# Side-chain replacements in a minibinder against methylglyoxal synthase

This site on bacterial methylglyoxal synthase poses a problem of mixed chemistry. Its helices and loops present alanines, valines and leucines among charged and polar groups, and a binder has to cover the nonpolar surface while leaving those groups with water or a suitable partner. The binder here is a 69-residue minibinder that meets the site with two helices. No affinity experiment backs what follows: structures and outcomes alike are predictions.

Target sequence: MKIAIIAHDGTKDRLRGFIQSKLDVISNHTIVCTKSTSKIVKEFDLDVTAVESGPLGGDAQIAAQIVSNEIEAVLFLRDPLGKHPHEPDINMLLRLCDVYQVPLATNFKTAEILLNHFKSL

Starting design: SHNLSPADRAWLRKLRRILGKYEKALAKLQRLRDRHRRNGDFEEAAVVQDIVEWMQRAIRNALRAIAAV

Modelled complex:
């Protein structure tokens, strides 16, 4: 099973530092991410599959994988100081994680806790 | 006697690959939705139906982009 990483533009520098700090855990997993996020993730020696960009339906590709039981966790990293706290397309992924009981981290602290759990397995 | 640019041809090839991939994914989603309905899992079926409609929009956008070239 895979870990999905979706990071908005305002979080990508923080994402780079986060991956660097958790590389020992992340490197043991297959990563699926959006095309824009994959540019950051590919700076590391990781097993990465990029879906298409959002306008080309990449979010729908990740959603399809969640309902098909291919995703064991989602890291959905938003800029909380951004201009759009309620984006319609994002709400679908949140509902999917609730319905399918997929662990979800919407900030870096929760993502750290989740990855520390995987490390202890 | 004007031909599409090499960039336009590459873009069309990418759009057609995306379209084929999404049509396969759509068929799988529709089968999953139908299975949920048969099993009485109506909340799950409704969630999958929303994803079916999302994928159909992505397919429509790809077709529109192909037509625009």
């Amino acid at each position: 099973m895979k870990i999905a990483i979706i990071a908005h533009d305002g979080t990508k520098d923080r994402l780079r530092g986060f991956i660097q700090s958790k590389l020992d855990v992340i490197s043991n997993h297959t990563i699926v991410c959006t095309k824009s996020t994959s540019k950051i993730v590919k700076e590391f020696d990781l097993d990465v599959t990029a879906v298409e960009s959002g306008p080309l339906g990449g979010d729908a590709q990740i959603a399809a994988q969640i309902v098909s039981n291919e995703i064991e966790a989602v890291l959905f990293l938003r800029d909380p100081l951004g201009k759009h706290p309620h984006e319609p397309d994002i709400n679908m992924l949140l509902r999917l994680c609730d319905v399918y009981q997929v662990p979800l981290a919407t900030n870096f602290k929760t993502a750290e806790i989740l990855l520390n759990h995987f490390k202890s397995l | 006697s004007h031909n599409l640019s090499p960039a336009d041809r590459a873009w069309l090839r990418k759009l057609r690959r995306i379209l084929g991939k999404y049509e396969k994914a759509l068929a799988k989603l529709q089968r999953l939705r139908d299975r949920h309905r048969r099993n009485g899992d109506f909340e799950e079926a409704a969630v999958v139906q929303d994803i079916v409609e999302w994928m159909q929009r992505a397919i429509r956008n790809a077709l529109r982009a192909i037509a625009a070239v």

Each round modifies the reference, the best design so far, and replacements carry forward only when they produce a new reference. All replacements are in the binder.

## Round 1: I51→L and M55→I

With I51→L and M55→I, both on helix 2, the design ranks worse than the start. Binder I51 rests against target A63 and L96, whereas leucine keeps A63 and trades L96 for V67. Position 55 touches target A60 either way. The altered branching may fit less well, but neither replacement can be blamed alone.

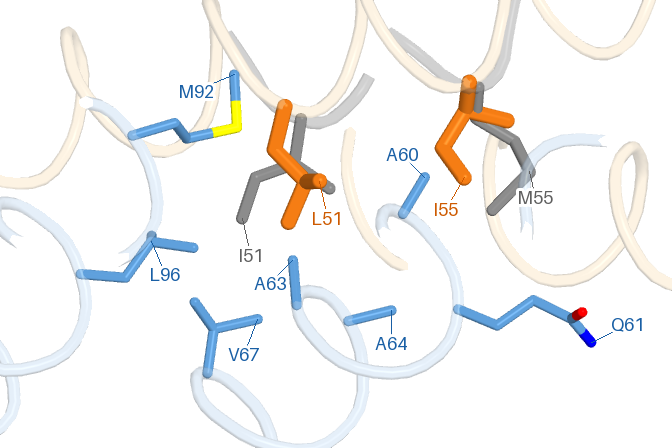
I51→L and M55→I near target A60, A63, V67 and L96, with old side chains gray, new ones orange and target residues blue. Here and below, any dashes link polar atoms that lie close in one sampled model; only those that persist from model to model count as bonds in the text.

## Round 2: I51→R and A58→D

Pairing I51→R with A58→D makes binding far less likely, by the model, and no reliable placement emerges. In the reference, binder I51 lies on target A63 and L96, and binder A58 grazes target G57. Burying charge in place of either nonpolar side chain is plausibly costly.

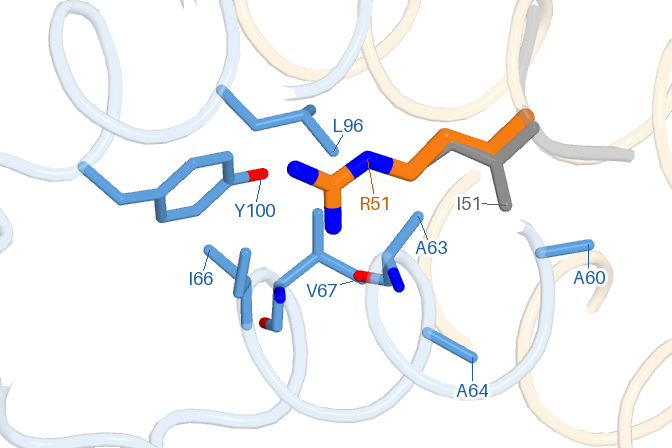
I51→R laid onto the earlier design's pose, near target A63, V67 and L96.

## Round 3: L29→M and I51→W

The modelled interaction gets much weaker with L29→M and I51→W. Binder L29, on helix 1, normally meets target A64, but the variant has no dependable pose to compare. Tryptophan may be too large for the space beside target A63 and L96, though the methionine could also contribute.

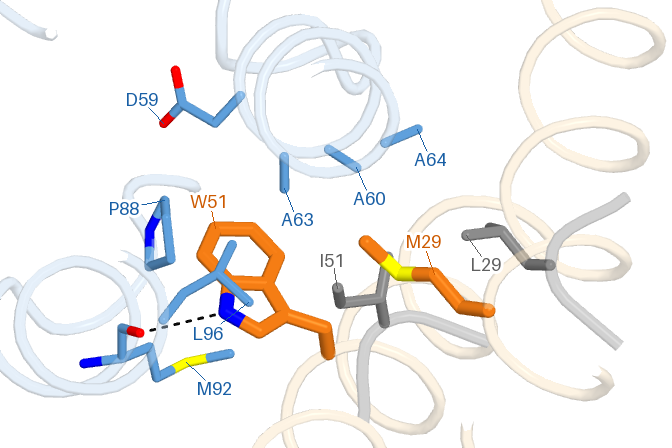
I51→W and L29→M, with target A60, A63, A64, M92 and L96.

## Round 4: E43→G

E43→G leaves the ranking about where it was, so the start remains the reference. Neither glutamate nor glycine at this helix 2 position keeps a lasting contact with the target, which is consistent with the lack of effect.

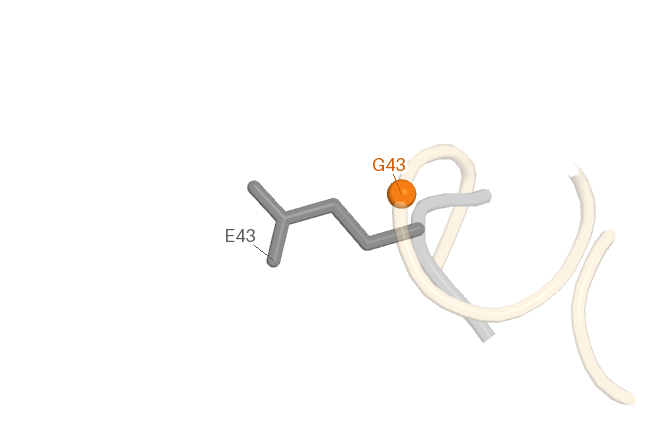
E43→G, with no target residue close enough to draw.

## Round 5: L29→K

On its own, L29→K ranks far worse. The leucine sits against the methyl group of target A64, and with lysine the model cannot settle on a binding mode. A likely reason is that this nonpolar surface offers an ammonium group little in return for shedding water.

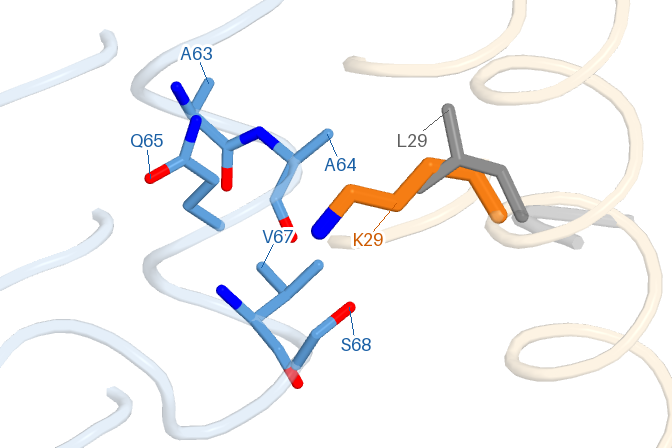
L29→K laid onto the earlier design's pose, near target A64, V67 and S68.

## Round 6: I18→W

With I18→W, the modelled interaction gets much stronger, and the variant becomes the reference. On helix 1, isoleucine touches target E52, while tryptophan spreads over target L56, Q61 and Q65. Its broad ring probably suits both the leucine and the flat glutamine amides.

The whole binder also shifts, so the gain may extend beyond the ring itself. Binder L15 now reaches target L56, binder Y22 reaches target A60, and binder K14 takes over from K21 in the salt bridge to target E52, leaving the like charge of target K35.

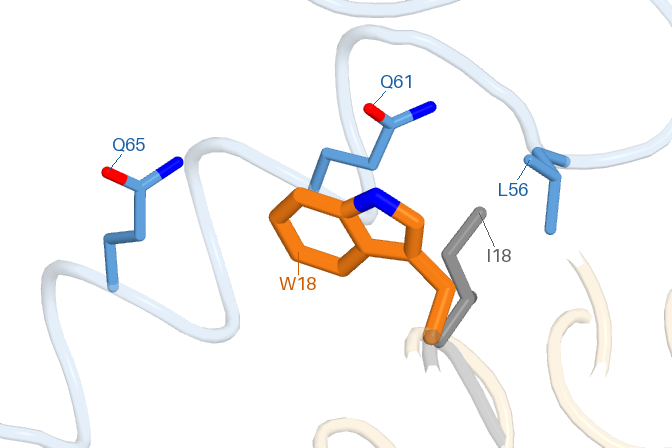
I18→W with target L56, Q61 and Q65, the old binder laid onto the new pose.

## Round 7: L29→F

L29→F leaves the design far less likely to bind than the new reference, by the model. In the shifted pose, binder L29 lies against target V67 and Y100. Phenylalanine gives no trustworthy complex, which suggests that being nonpolar is insufficient here and that shape matters too.

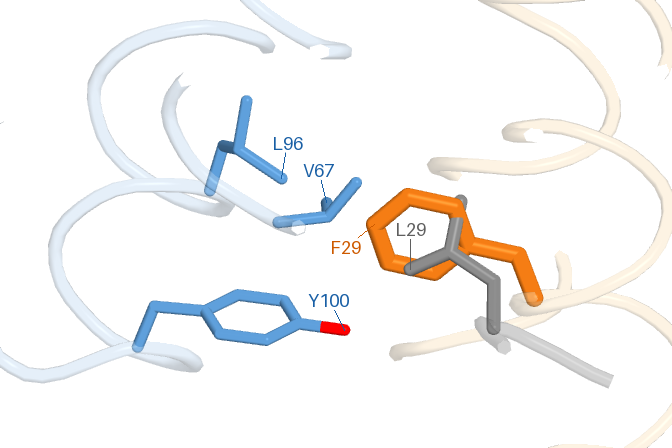
L29→F beside target V67, L96 and Y100.

## Round 8: L32→R

The ranking holds roughly steady with L32→R, and the replacement is not kept. Leucine at this helix 1 position only brushes target V99 and Y100. Arginine lies against both and hydrogen-bonds to the V99 backbone. The cost of ordering and partly desolvating a long charged chain may cancel those gains.

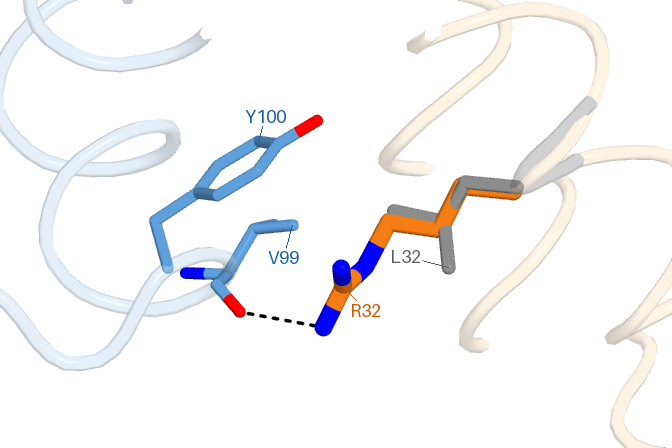
L32→R beside target V99 and Y100.

## Round 9: W18→T and W54→Y

Together, W18→T and W54→Y rank about level with the reference, which stays. Threonine retains only target Q61. On helix 2, binder W54 covers target D59, A60, A63, D89, M92 and L93 and hydrogen-bonds to D89. Tyrosine keeps A60 and M92 and instead hydrogen-bonds to D59 and the A60 backbone. A gain at 54 may offset a loss at 18, or both may be neutral; either way, this combination manages without tryptophan at 18.

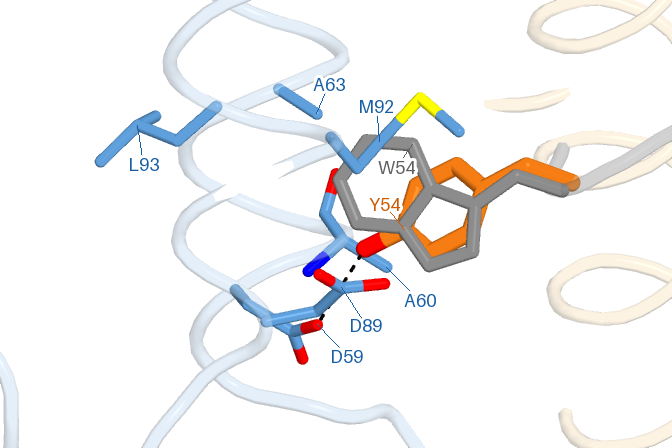
W54→Y among target D59, A60, D89 and M92.

## Round 10: L32→W

L32→W makes the modelled interaction much weaker. The leucine's glancing contact with target V99 and Y100 gives way to a complex too uncertain to interpret. Since arginine is tolerated here, the difficulty is probably the width and rigidity of the indole ring rather than length.

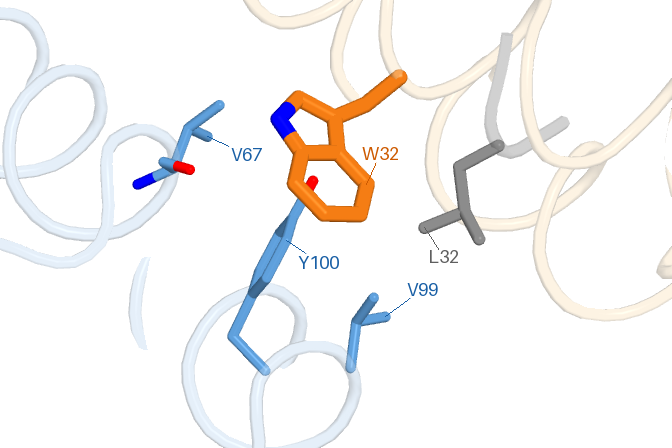
L32→W near target V67, V99 and Y100.

## Round 11: K28→L

After K28→L, the design is about as likely to bind as before, by the model, and lysine stays. Both side chains reach from helix 1 to target V67. The hydrocarbon stem of lysine apparently supplies what this contact needs.

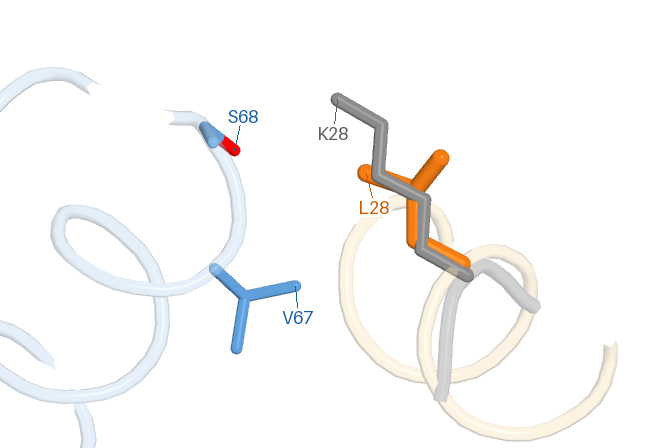
K28→L beside target V67 and S68.

## Round 12: V48→E

The V48→E variant ranks far worse. Valine on helix 2 only skims target V99, while glutamate presses against it. Across the interface, binder W11 loses target L56, and binder Y22 loses its hydrogen bond to the L56 backbone and its packing against target Q61. A carboxylate beside a nonpolar residue may unsettle the seating of the whole binder.

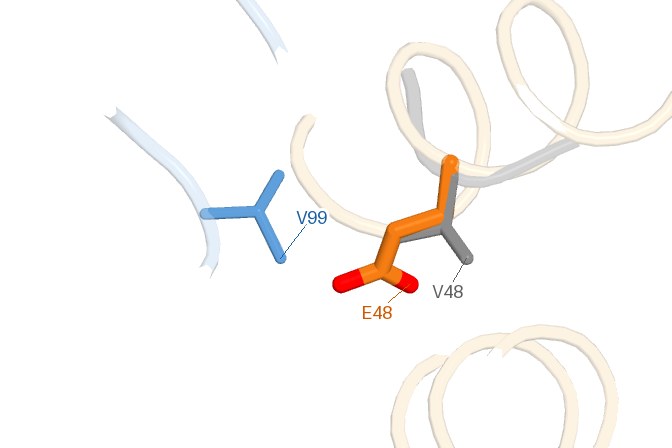
V48→E beside target V99.

## Round 13: I51→F and W54→F

Combining I51→F and W54→F strengthens the modelled interaction, and both join W18 in the reference. Binder I51 touches target R95 and L96 in this pose, and phenylalanine adds M92 and V99. At 54, the smaller ring keeps target D59, A60 and M92 but gives up A63, L93 and D89, including the hydrogen bond. Two medium-sized rings may share this surface better, although their separate contributions are unknown.

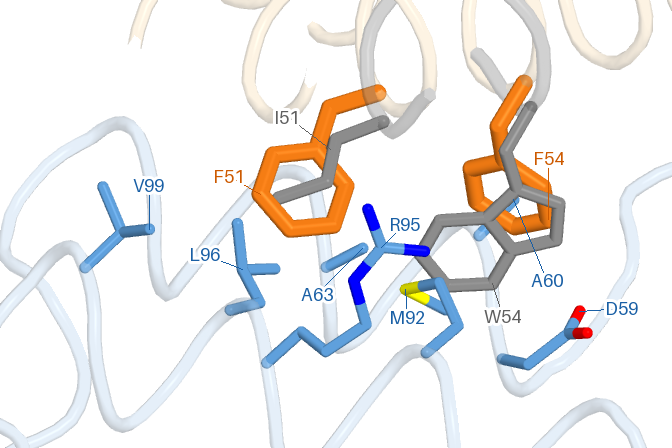
I51→F and W54→F with target D59, A60, M92, R95, L96 and V99.

## Round 14: L15→V and A62→M

With L15→V on helix 1 and A62→M on helix 2, binding becomes far less likely, by the model. Valine still touches target L56, and methionine now leans on it, where alanine only grazes P55 and L56. Binder W11 loses its own contact with that leucine. Crowding around the target loop is one possible cause, and the shorter side chain at 15 is another.

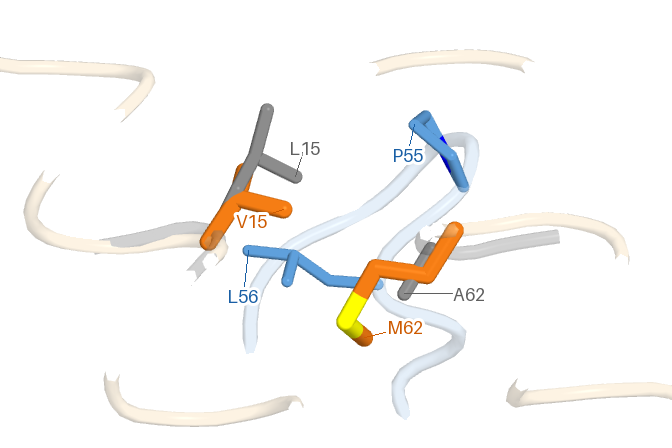
L15→V and A62→M around target P55 and L56.

## Round 15: F51→R

F51→R ranks far below the reference. Phenylalanine spans target M92, R95, L96 and V99, whereas the arginine variant finds no convincing placement. This single replacement supports the reading of round 2: positive charge appears ill suited to a mostly nonpolar patch, here bordered by the target's own R95.

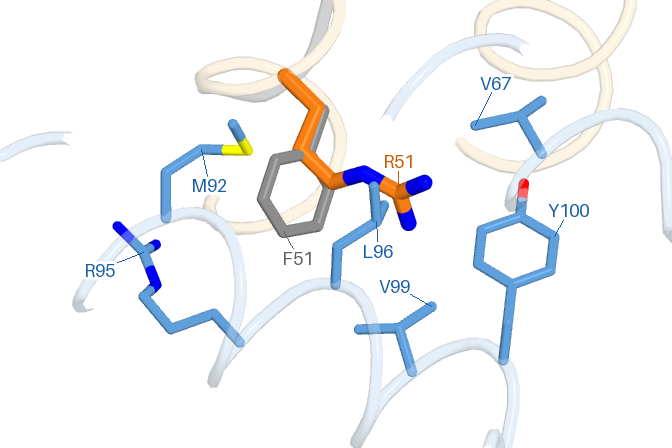
F51→R laid onto the earlier design's pose, near target M92, R95, L96 and V99.

## Round 16: R16→Y

The modelled interaction is essentially unchanged by R16→Y, which is not carried forward. Although this helix 1 position neighbours interface residues, neither arginine nor tyrosine engages the target consistently, so the added ring seems to have nothing to cover.

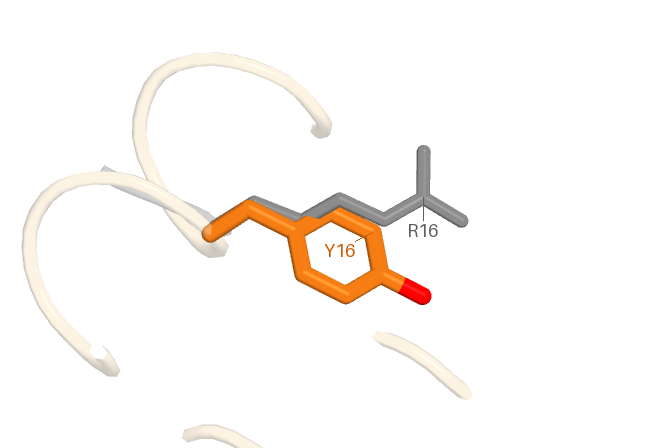
R16→Y, with no target residue near enough to show.

## Round 17: L15→F and A25→Q

The pair L15→F and A25→Q sharply weakens the modelled interaction, and the pose becomes unreliable. In the reference, binder L15 meets target L56, while binder A25, further along helix 1, sits against target A64 and V67. Contact through an alanine implies a close approach that may leave no room for glutamine, but this round cannot separate the two replacements.

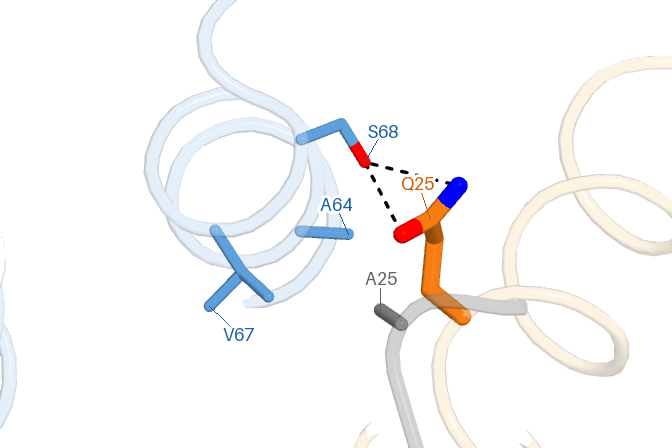
A25→Q facing target A64, V67 and S68.

## Round 18: L29→F

Made in the reference that carries F51 and F54, L29→F ranks worse. This time a pose is available: the ring keeps target V67 and Y100 and adds L96, while binder M55 loses target A64. The penalty is milder than in round 7, but both results suggest that a ring here disturbs the surrounding fit.

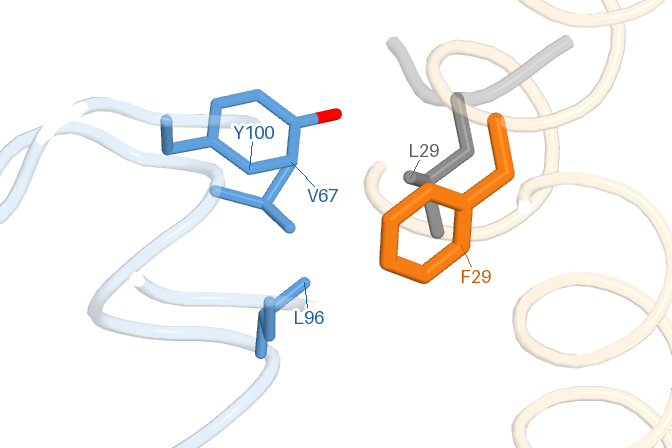
L29→F with target V67, L96 and Y100.

## Round 19: L15→F

L15→F alone makes the design less likely to bind, by the model. Phenylalanine keeps target L56 and adds P55, but binder W11 loses L56, perhaps displaced by the larger neighbour. The drop is smaller than in round 17, which suggests that A25→Q adds a penalty of its own there.

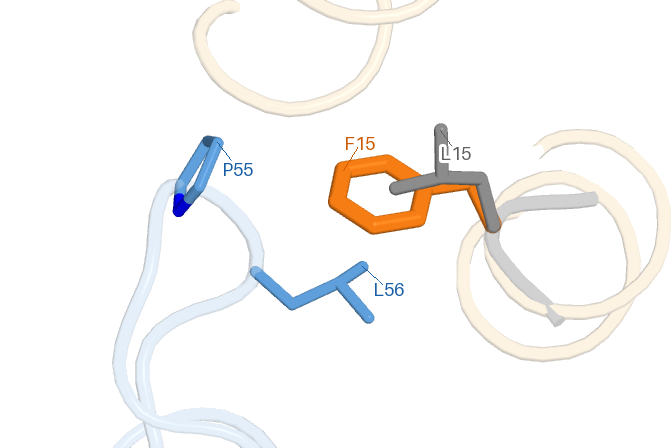
L15→F beside target P55 and L56.

## The design with I18→W, I51→F and W54→F

The best design overall is the reference from round 13. It ranks far better than the start, and its interface is predicted with confidence.

Final sequence: SHNLSPADRAWLRKLRRWLGKYEKALAKLQRLRDRHRRNGDFEEAAVVQDFVEFMQRAIRNALRAIAAV

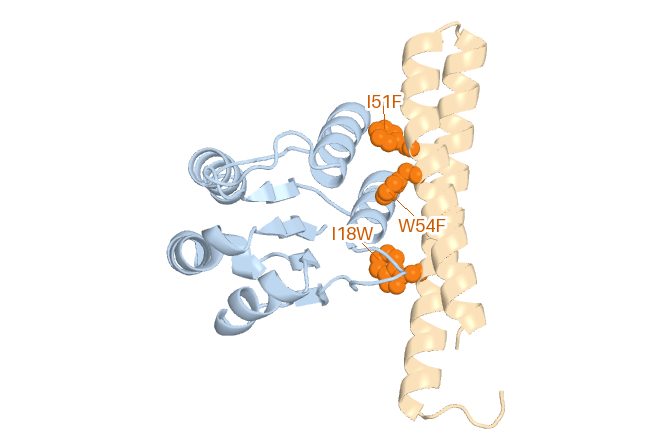
The whole final complex, with the target pale blue, the binder pale orange and the side chains from I18→W, I51→F and W54→F as orange spheres.

## What this target wants from a binder

The predictions favor a fitted cluster around target L56, formed by binder W11, L15, W18 and Y22, with Y22 hydrogen-bonding to the loop backbone. Tryptophan at 18 brings the largest predicted gain, although threonine is tolerated alongside Y54. Leucine is preferred at 15, and every variant seen to lose the contact between binder W11 and target L56 ranks lower.

Along the target helices, the model favors nonpolar side chains of particular sizes: a small alanine at binder position 25 against target A64 and V67, leucine at 29 against target V67 and Y100, and paired phenylalanines at 51 and 54 over target A60, M92, L96 and V99. Salt bridges from binder K14 to target E52 and from binder D50 to target R95 flank this core, though no round tests them directly.

The predictions argue against charge at binder positions 29, 48 and 51, phenylalanine at 15 or 29, and tryptophan at 32. Positions 16, 28 and 43 tolerate the replacements tried, and 32 accepts arginine. Extra contacts alone do not ensure a better ranking, particularly when they come at a neighbour's expense.